Researcher: The target is a DsrE family protein from Pseudomonadota: MGTAKTLVVLGRHDHTEAMRVAAGLTIFGHAVRLILMGGPVADTPENAVQAESLELADVEPETTVPDQGLPYLDTAALAAALATAEAVISL

The starting nanobody, numbered sequentially, is: DVQLVESGGGSVQAGGSLRLSCAASGKISSILSMGWFRQAPGKEREGVAAGIPGIDIKYYADSVKGRFTVSLDNAENTVYLQMNSLKPEDTALYYCAAIAITRDDSGRRRVGRYWGQGTQVTVSS

Computed backbone of the complex, before any changes:
């Protein structure tokens, strides 16, 4: 039997797409981590829709940007998350 | 509120090919992902292959890699499974699955996981 794997989605260039993809990846039966990078998530209607989709799919986004009201990963924590991931998808 | 309708199942000799398709219909705001699961008698249901609309990200179970190909037609809300080099151990009931955003009767958005009724694939030696 295959075991549940951890997939990491990095939101580097397109936060909206990263959120959308992370929610969809839950169909694979894997643990999904979404790590948002590069800056705060813009306050747009599109991003609000995707944030709702994440909440309903039980994916809590994480961030490398301090003071965003999300779980924060410093450089060492990010490295650890990537080291344990079965796959990393950069968007 | 979401219906998934599978087709393309059947019987085939080992080494043969089949193509499954599944179309999603209903009050769908968006499809987040679609894929295929299977269950053989006496075994647990397992994921086979899945994809994400609009991006080339796909999952395959180890037992089917290199033999099965999943693809999505975003315009038709349809997922396909091309099954090549079929083996008797691929015999199972194949289910289509989708994660989709829908609206209920009150207009509230919800995310749900939806299943088809399944289509039988039988591979004889």
């Amino acid at each position: 039997m295959g075991t549940a794997k951890t997939l990491v989605v990095l939101g580097r260039h397109d936060h909206t797409e990263a959120m959308r993809v992370a929610a969809g990846l839950t169909i694979f039966g894997h643990a999904v981590r979404l790590i948002l990078m590069g800056g705060p998530v813009a306050d747009t209607p599109e991003n609000a829709v995707q944030a709702e989709s994440l909440e309903l799919a039980d994916v809590e986004p994480e961030t490398t940007v301090p003071d965003q009201g999300l779980p924060y990963l410093d450089t060492a924590a990010l490295a650890a998350a990537l080291a344990t991931a079965e796959a990393v998808i950069s968007l | 509120d979401v219906q998934l309708v599978e087709s393309g199942g059947g019987s085939v000799q080992a080494g043969g090919s089949l193509r499954l398709s599944c179309a999603a219909s209903g009050k769908i705001s968006s499809i987040l992902s679609m894929g295929w699961f299977r269950q053989a008698p006496g075994k647990e249901r397992e994921g086979v292959a899945a994809g994400i609309p609009g991006i080339d990200i796909k999952y395959y179970a180890d037992s089917v890699k290199g033999r099965f190909t999943v693809s999505l037609d975003n315009a038709e809300n349809t997922v396909y499974l091309q099954m090549n080099s079929l083996k008797p151990e691929d015999t199972a009931l194949y289910y289509c699955a989708a994660i989709a955003i829908t609206r209920d009767d009150s207009g509230r958005r919800r995310v749900g996981r939806y299943w088809g009724q399944g289509t039988q694939v039988t591979v004889s030696s």

Modeller: Every structure and every effect on binding discussed here is computed, not measured.

Researcher: What does Ser33Asn + Met34Leu do in CDR1? Ser33 hydrogen-bonds to the target's Gly24 backbone and meets its Ile27, which Met34 only grazes.

Modeller: The pair ranks worse, so the starting sequence remains the working design. Both replacements keep the same contacts, which leaves the decline unexplained.

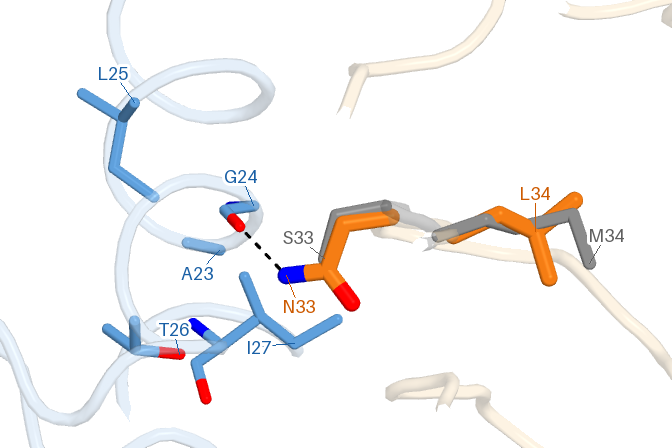
Ser33Asn + Met34Leu near target Gly24 and Ile27, with old side chains gray, new ones orange and target residues blue. Here and below, any dashes link polar atoms that lie close in one sampled model; the text goes by what most predictions agree on, which may be fewer bonds.

Researcher: And Leu32Tyr + Arg110Lys + Val111Phe? Leu32 brushes target Ala23 and Gly24. In CDR3, Val111 rests against target Leu56, while Arg110 hardly reaches it.

Modeller: This ranks better and becomes the working design. Tyr32 lies against target Arg20 and Ala23 and hydrogen-bonds to Gln50 and Ser53. Phe111 covers target Ala23, Ser53, Leu56 and Ala57; Lys110 makes no lasting contact. The rings probably fill space that the smaller side chains leave open, though their contributions can't be separated.

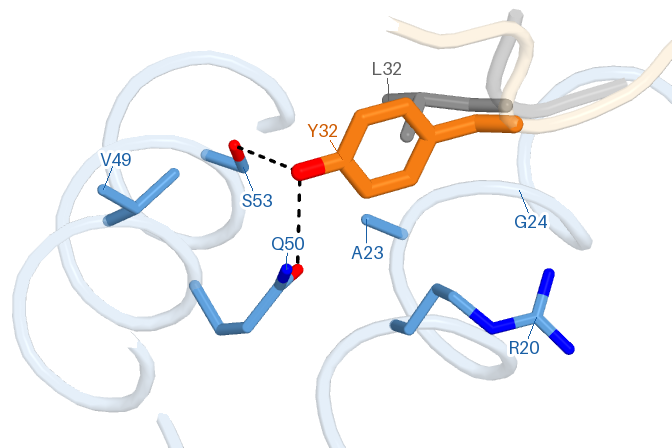
Leu32Tyr beside target Arg20, Ala23, Gln50 and Ser53.

Researcher: Next is Tyr32Leu + Ile52Val + Tyr59Asp. Tyr32 holds those hydrogen bonds; in CDR2, Ile52 touches target Gly24 and Leu25, and Tyr59 its Phe28.

Modeller: The variant is expected to be a weaker binder. Leu32 only skims the target, Val52 loses target Gly24, and Phe111 loses target Ala23. Asp59 gains a salt bridge to target Lys5 and hydrogen bonds to Met1 and His30, apparently too little compensation.

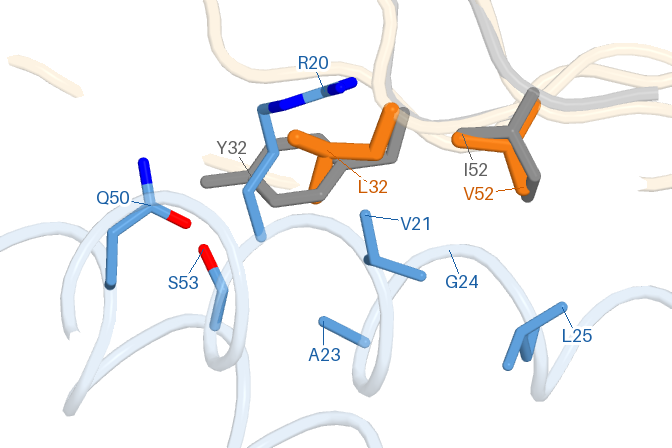
Tyr32Leu + Ile52Val near target Gly24, Leu25, Gln50 and Ser53.

Researcher: What about Tyr32Val + Phe111Glu + Arg113Trp? That replaces both rings on the target's helices, plus an arginine bonded to its Thr26 backbone.

Modeller: It ranks worse. Val32 keeps only target Ala23, Glu111 only Leu56, and Trp113 trades the hydrogen bond for contact with Ile27. A carboxylate probably suits the largely nonpolar patch beneath Phe111 poorly.

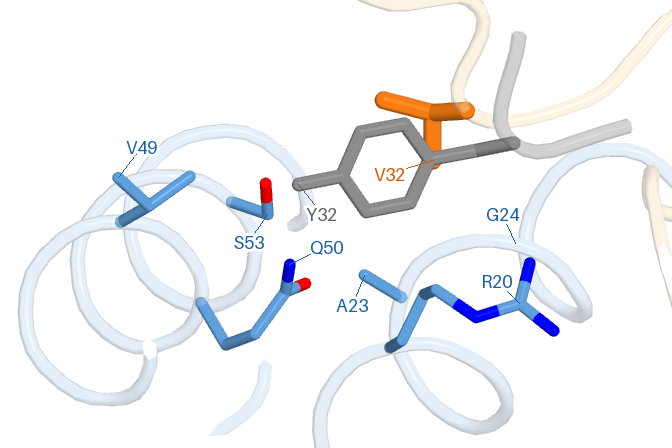
Tyr32Val beside target Ala23, Gln50 and Ser53.

Researcher: Tyr32Ile + Arg109Tyr + Arg113His changes Tyr32 and Arg113 again, along with Arg109, which leans on target Val49.

Modeller: That combination is predicted to be very harmful. Ile32 retains just target Ala23, which Phe111 loses. Tyr109 grazes target Glu52, and His113 disengages. Giving up hydrogen bonds at both 32 and 113 may account for much of it.

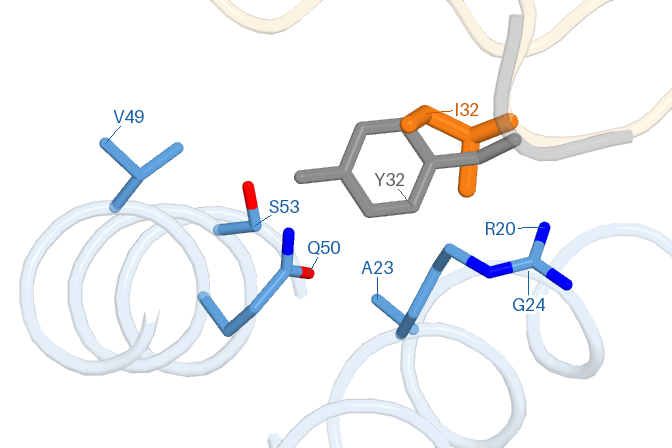
Tyr32Ile near target Arg20, Ala23 and Ser53.

Researcher: How does Tyr32Gln + Gly51Thr + Ile101Leu fare? Unlike the well-seated Tyr32, Gly51 has no steady partner, and Ile101 only brushes target Val49 and Ser53.

Modeller: It ranks far worse. Gln32 makes only glancing contacts, and Phe111 again loses target Ala23. Contacts at 51 and 101 are unchanged. Polarity alone seems not to replace tyrosine's ring, although Thr51 could also disturb CDR2.

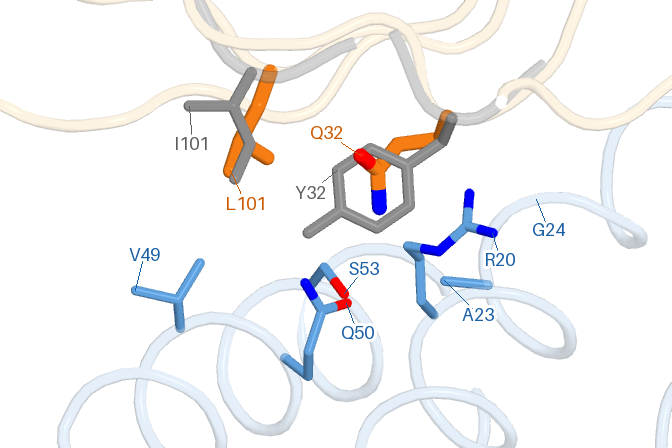
Tyr32Gln + Ile101Leu near target Val49, Gln50 and Ser53.

Researcher: Consider Ala50Trp + Ile55Asp + Phe111Leu. Ala50 touches target Phe28, Ile55 its Val21, and Phe111 the patch around its Leu56.

Modeller: A much weaker binder is expected. Trp50 adds target Leu25 and Ile27, but Leu111 loses Ala23 and Ser53. Asp55 gives up a hydrophobic contact and sits near target Glu17, where like charges probably repel.

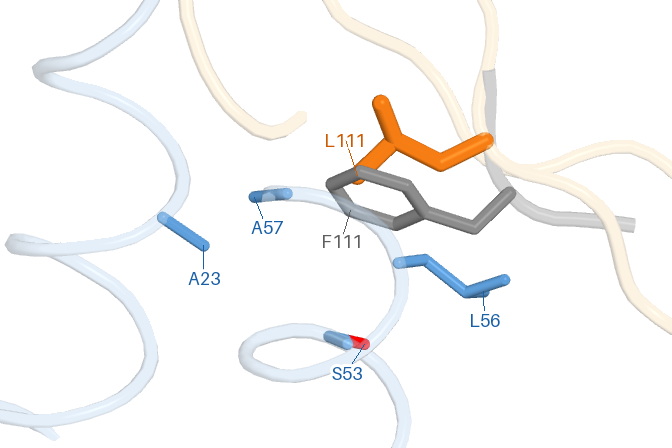
Phe111Leu beside target Ala23, Ser53, Leu56 and Ala57.

Researcher: And Ser33Ile + Gly35Val + Phe111His? Ser33 bonds to target Gly24, Gly35 just reaches its Ile27, and Phe111 covers the Leu56 patch.

Modeller: This ranks far worse. The nanobody can't be placed reliably, so there are no new contacts to interpret. Branched side chains at 33 and 35 might crowd the interface, but that is conjecture.

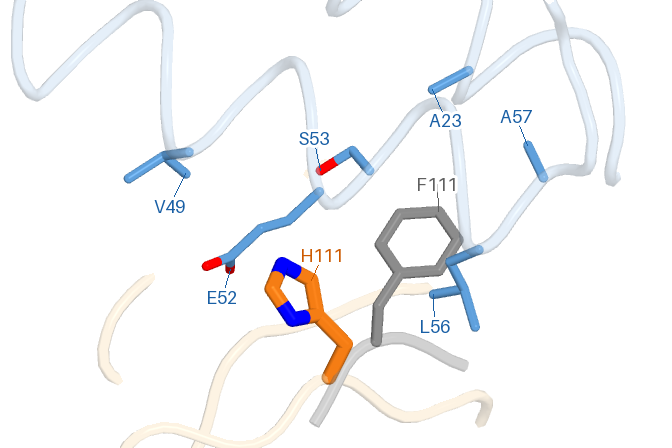
Phe111His with target Ala23, Ser53, Leu56 and Ala57.

Researcher: Ser33Ala + Ile55Val + Phe111Val trims the side chains facing target Gly24, Val21 and Leu56, respectively. What follows?

Modeller: The trimming is predicted to be harmful. Ala33 has no hydroxyl for the hydrogen bond, and Val111 loses target Ala23 and Ala57. Val55 keeps target Val21, but framework Phe37 leaves target Ile27. The fit probably loosens overall.

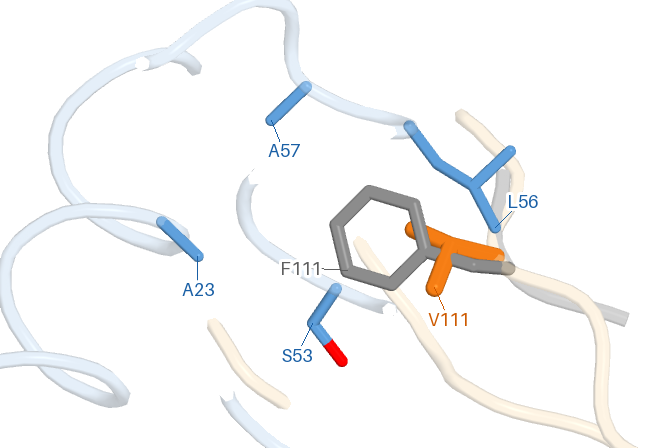
Phe111Val near target Ser53 and Leu56.

Researcher: What of Tyr59Gly + Ile99Arg? Tyr59 rests against target Phe28, and Ile99, in CDR3, against its Thr26 and Ile27.

Modeller: The pair is expected to give a stronger binder and joins the working design. Arg99 hydrogen-bonds to target Thr26 while still contacting Ile27, whereas Gly59 hardly meets Phe28. Arginine's long stem and polar tip plausibly suit those neighbouring nonpolar and polar residues, though neither substitution is seen alone.

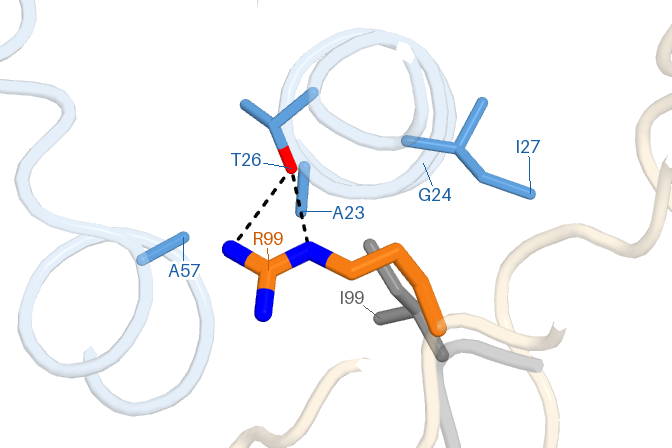
Ile99Arg beside target Thr26 and Ile27.

Researcher: Then Gly59Val + Ile101Leu + Gly112Glu? Gly59 skims target Phe28, Ile101 skims its Ser53 and Leu56, and Gly112 has no regular contact.

Modeller: It ranks better, and all three enter the working design. Val59 restores nonpolar contact with target Phe28, a plausible contributor. Leu101 stays peripheral and Glu112 finds no steady partner. Phe111 gains contact with target Ser53, although framework Asp62 now lies near the like-charged target Glu86.

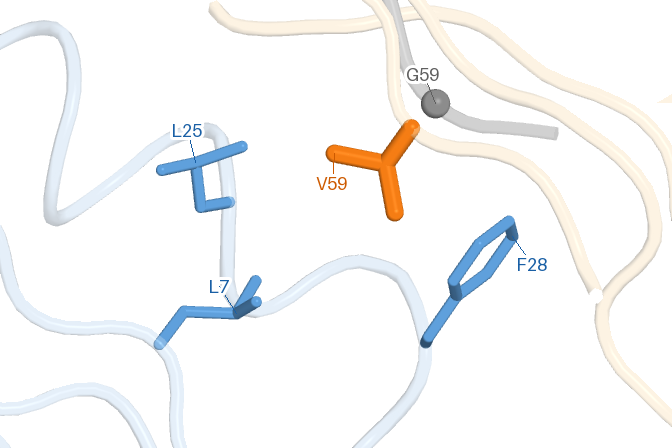
Gly59Val near target Leu7, Leu25 and Phe28.

Researcher: How about Gly35Glu + Pro53Tyr + Lys110Trp? Pro53's backbone hydrogen-bonds to target Arg20; Gly35 and Lys110 lightly touch its Ile27 and Leu56, respectively.

Modeller: These are predicted to be very harmful. Tyr53 keeps the backbone bond, while Glu35 and Trp110 make only faint contact. Val59 and Arg99 gain partners, but Tyr32 loses its hydrogen bond to target Ser53, and Ser33 its bond to target Gly24. The added bulk may unseat CDR1.

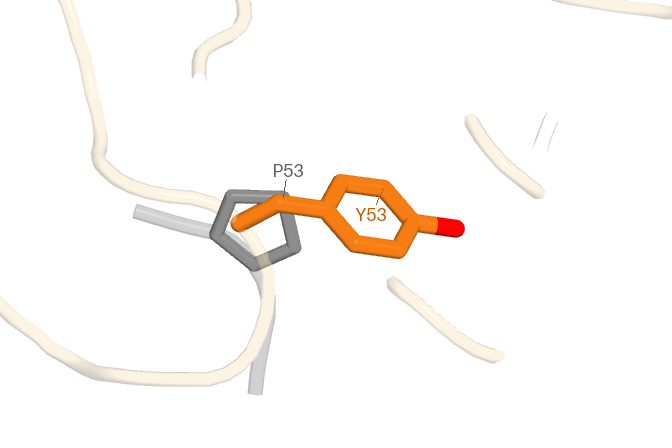
Pro53Tyr, with no target residue close enough to be drawn.

Researcher: Ser33Leu + Phe111Met replaces the serine bonded to target Gly24 and the ring over its Leu56.

Modeller: That ranks worse. Leu33 adds target Leu25 but forfeits the hydrogen bond, and Met111 loses target Ser53 and Ala57. The binder's Ile52 and Ile55 also lose their contacts, suggesting that leucine may displace CDR2.

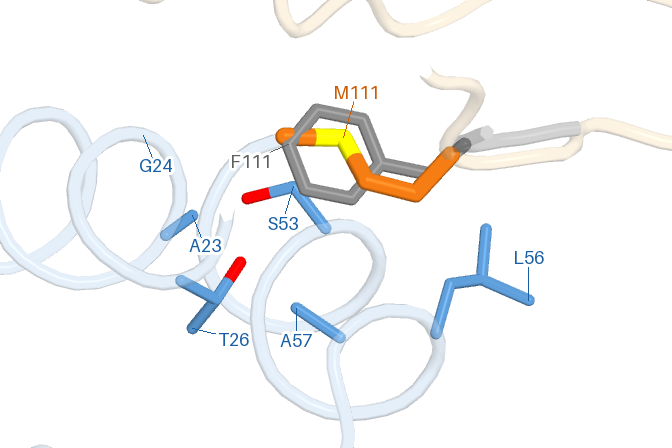
Phe111Met beside target Ala23, Ser53, Leu56 and Ala57.

Researcher: And Gly35Leu + Pro53Gly + Ala97Asp? Gly35 and Ala97 both graze target Ile27, and Pro53 has its backbone bond to target Arg20.

Modeller: The variant is expected to be a far weaker binder, and no dependable arrangement emerges. Bulk and charge beside target Ile27 could be responsible, as could a more flexible CDR2.

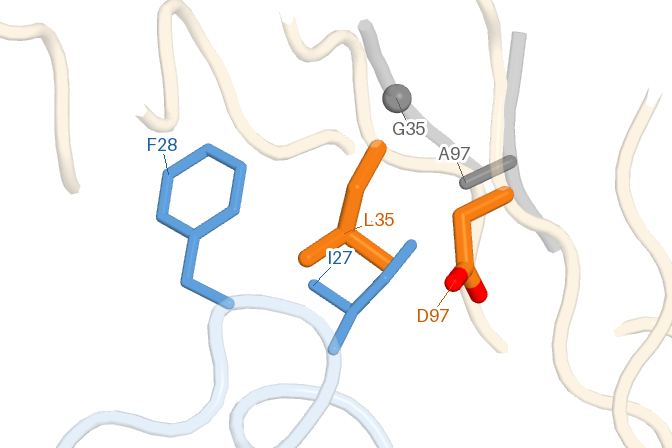
Gly35Leu + Ala97Asp, overlaid on the earlier design's pose, near target Ile27 and Phe28.

Researcher: What happens with Tyr32Asp + Ser33Thr + Ala50Asp? Tyr32 bonds to target Gln50 and Ser53, Ser33 to its Gly24, and Ala50 touches its Phe28.

Modeller: It ranks far worse, and the nanobody shifts. Asp32 holds only target Arg20. Thr33 keeps its hydrogen bond but loses target Ile27, as does Phe37. Asp50 bonds to target His30, yet places a charge against Phe28, which probably adds to the cost of losing tyrosine.

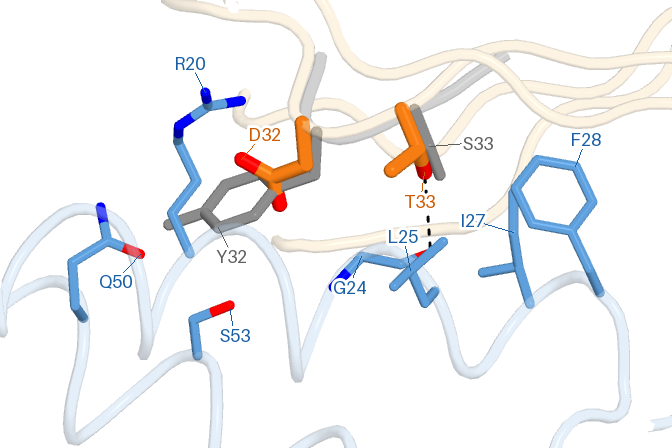
Tyr32Asp + Ser33Thr near target Arg20, Gly24, Leu25 and Phe28.

Researcher: Next, Tyr32Leu + Gly35Pro + Gly54Ala. Besides the tyrosine spanning target Arg20 to Ser53, it changes glycines that brush target Ile27 and Arg20, respectively.

Modeller: The prediction is that this is very harmful, with no trustworthy placement on the target. Proline might distort the strand at 35. Every replacement of Gly35 so far accompanies a large decline, though always alongside other substitutions.

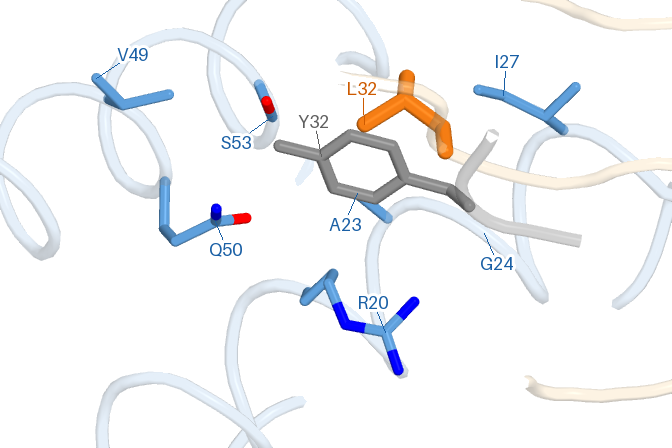
Tyr32Leu with target Arg20, Ala23, Gln50 and Ser53.

Researcher: What about Arg99Lys + Leu101Gly? Arg99 bonds to target Thr26 and lies along its Ile27, while Leu101 skims its Val49 and Ser53.

Modeller: The pair ranks about the same, so the working design stays. Lys99 reproduces arginine's contacts, and Gly101 has no steady ones. Either long basic side chain seems to serve at 99, and 101 appears to contribute little.

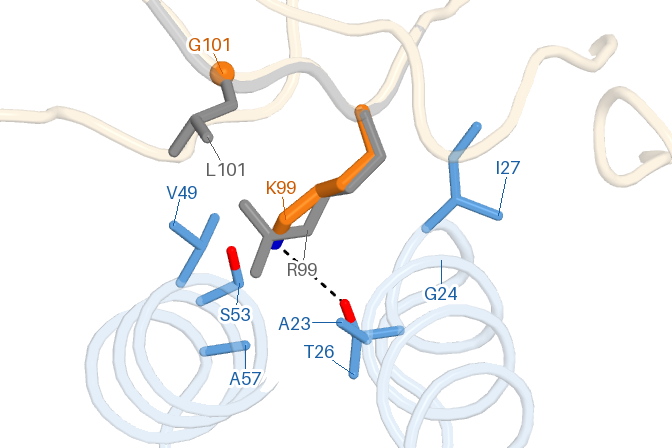
Arg99Lys + Leu101Gly near target Thr26, Ile27, Val49 and Ser53.

Researcher: And Tyr32Phe + Arg109Gly + Phe111Trp? Tyr32 bonds to target Gln50 and Ser53, Arg109 now forms a salt bridge with its Glu52, and Phe111 covers the Leu56 patch.

Modeller: A weaker binder is expected. Phe32 keeps most of the packing but neither hydrogen bond, Trp111 loses target Ser53, and Arg99 loses its bond to target Thr26. Gly109 bonds to target Glu52 through its backbone, and the binder's Arg103 takes over the salt bridge. Tyrosine's hydroxyl probably matters, though it isn't isolated here.

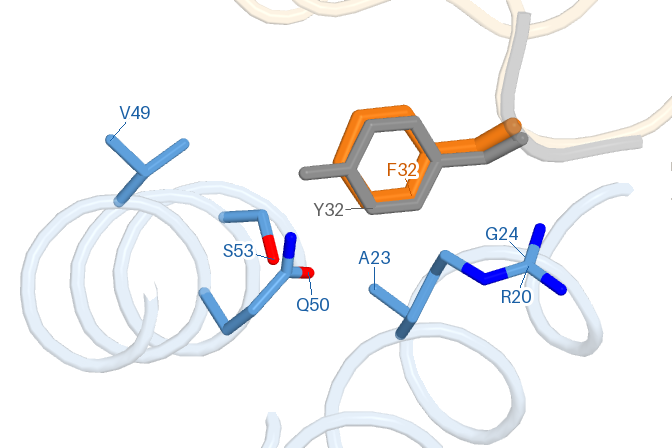
Tyr32Phe beside target Arg20, Ala23, Gln50 and Ser53.

Researcher: Which design comes out best overall?

Modeller: The working design from round 11, carrying Leu32Tyr + Tyr59Val + Ile99Arg + Ile101Leu + Arg110Lys + Val111Phe + Gly112Glu. It ranks far better than the start, and its interface is predicted with confidence.

Its sequence is: DVQLVESGGGSVQAGGSLRLSCAASGKISSIYSMGWFRQAPGKEREGVAAGIPGIDIKVYADSVKGRFTVSLDNAENTVYLQMNSLKPEDTALYYCAARALTRDDSGRRKFERYWGQGTQVTVSS

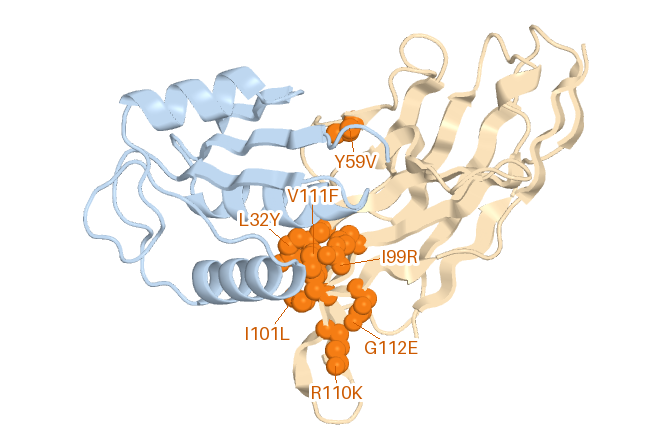
The final complex, with the target pale blue, the binder pale orange and side chains that differ from the start as orange spheres.

Researcher: So what does this target want from a binder?

Modeller: The predictions favor aromatic rings against its helices: tyrosine at binder position 32, lying over target Arg20 and Ala23 and bonding to Gln50 and Ser53, and phenylalanine at 111, covering target Leu56 and Ala57. They favor a small serine at 33 for the target's Gly24 backbone, and arginine or lysine at 99 for its Thr26 and Ile27.

Around these, the binder's Phe37, Ala50, Ile52, Ile55, Ile57 and Val59 supply nonpolar cover for target Val21, Leu25, Ile27, Phe28 and Ile89. Arg109 pairs with target Glu52, and Arg113 bonds to the target's Ile27 backbone.

The predictions argue against replacing Gly35, enlarging Ser33, losing either ring, or putting acidic side chains at 32, 50, 55 or 111. Since substitutions always come in groups, these preferences are inferred from patterns across rounds.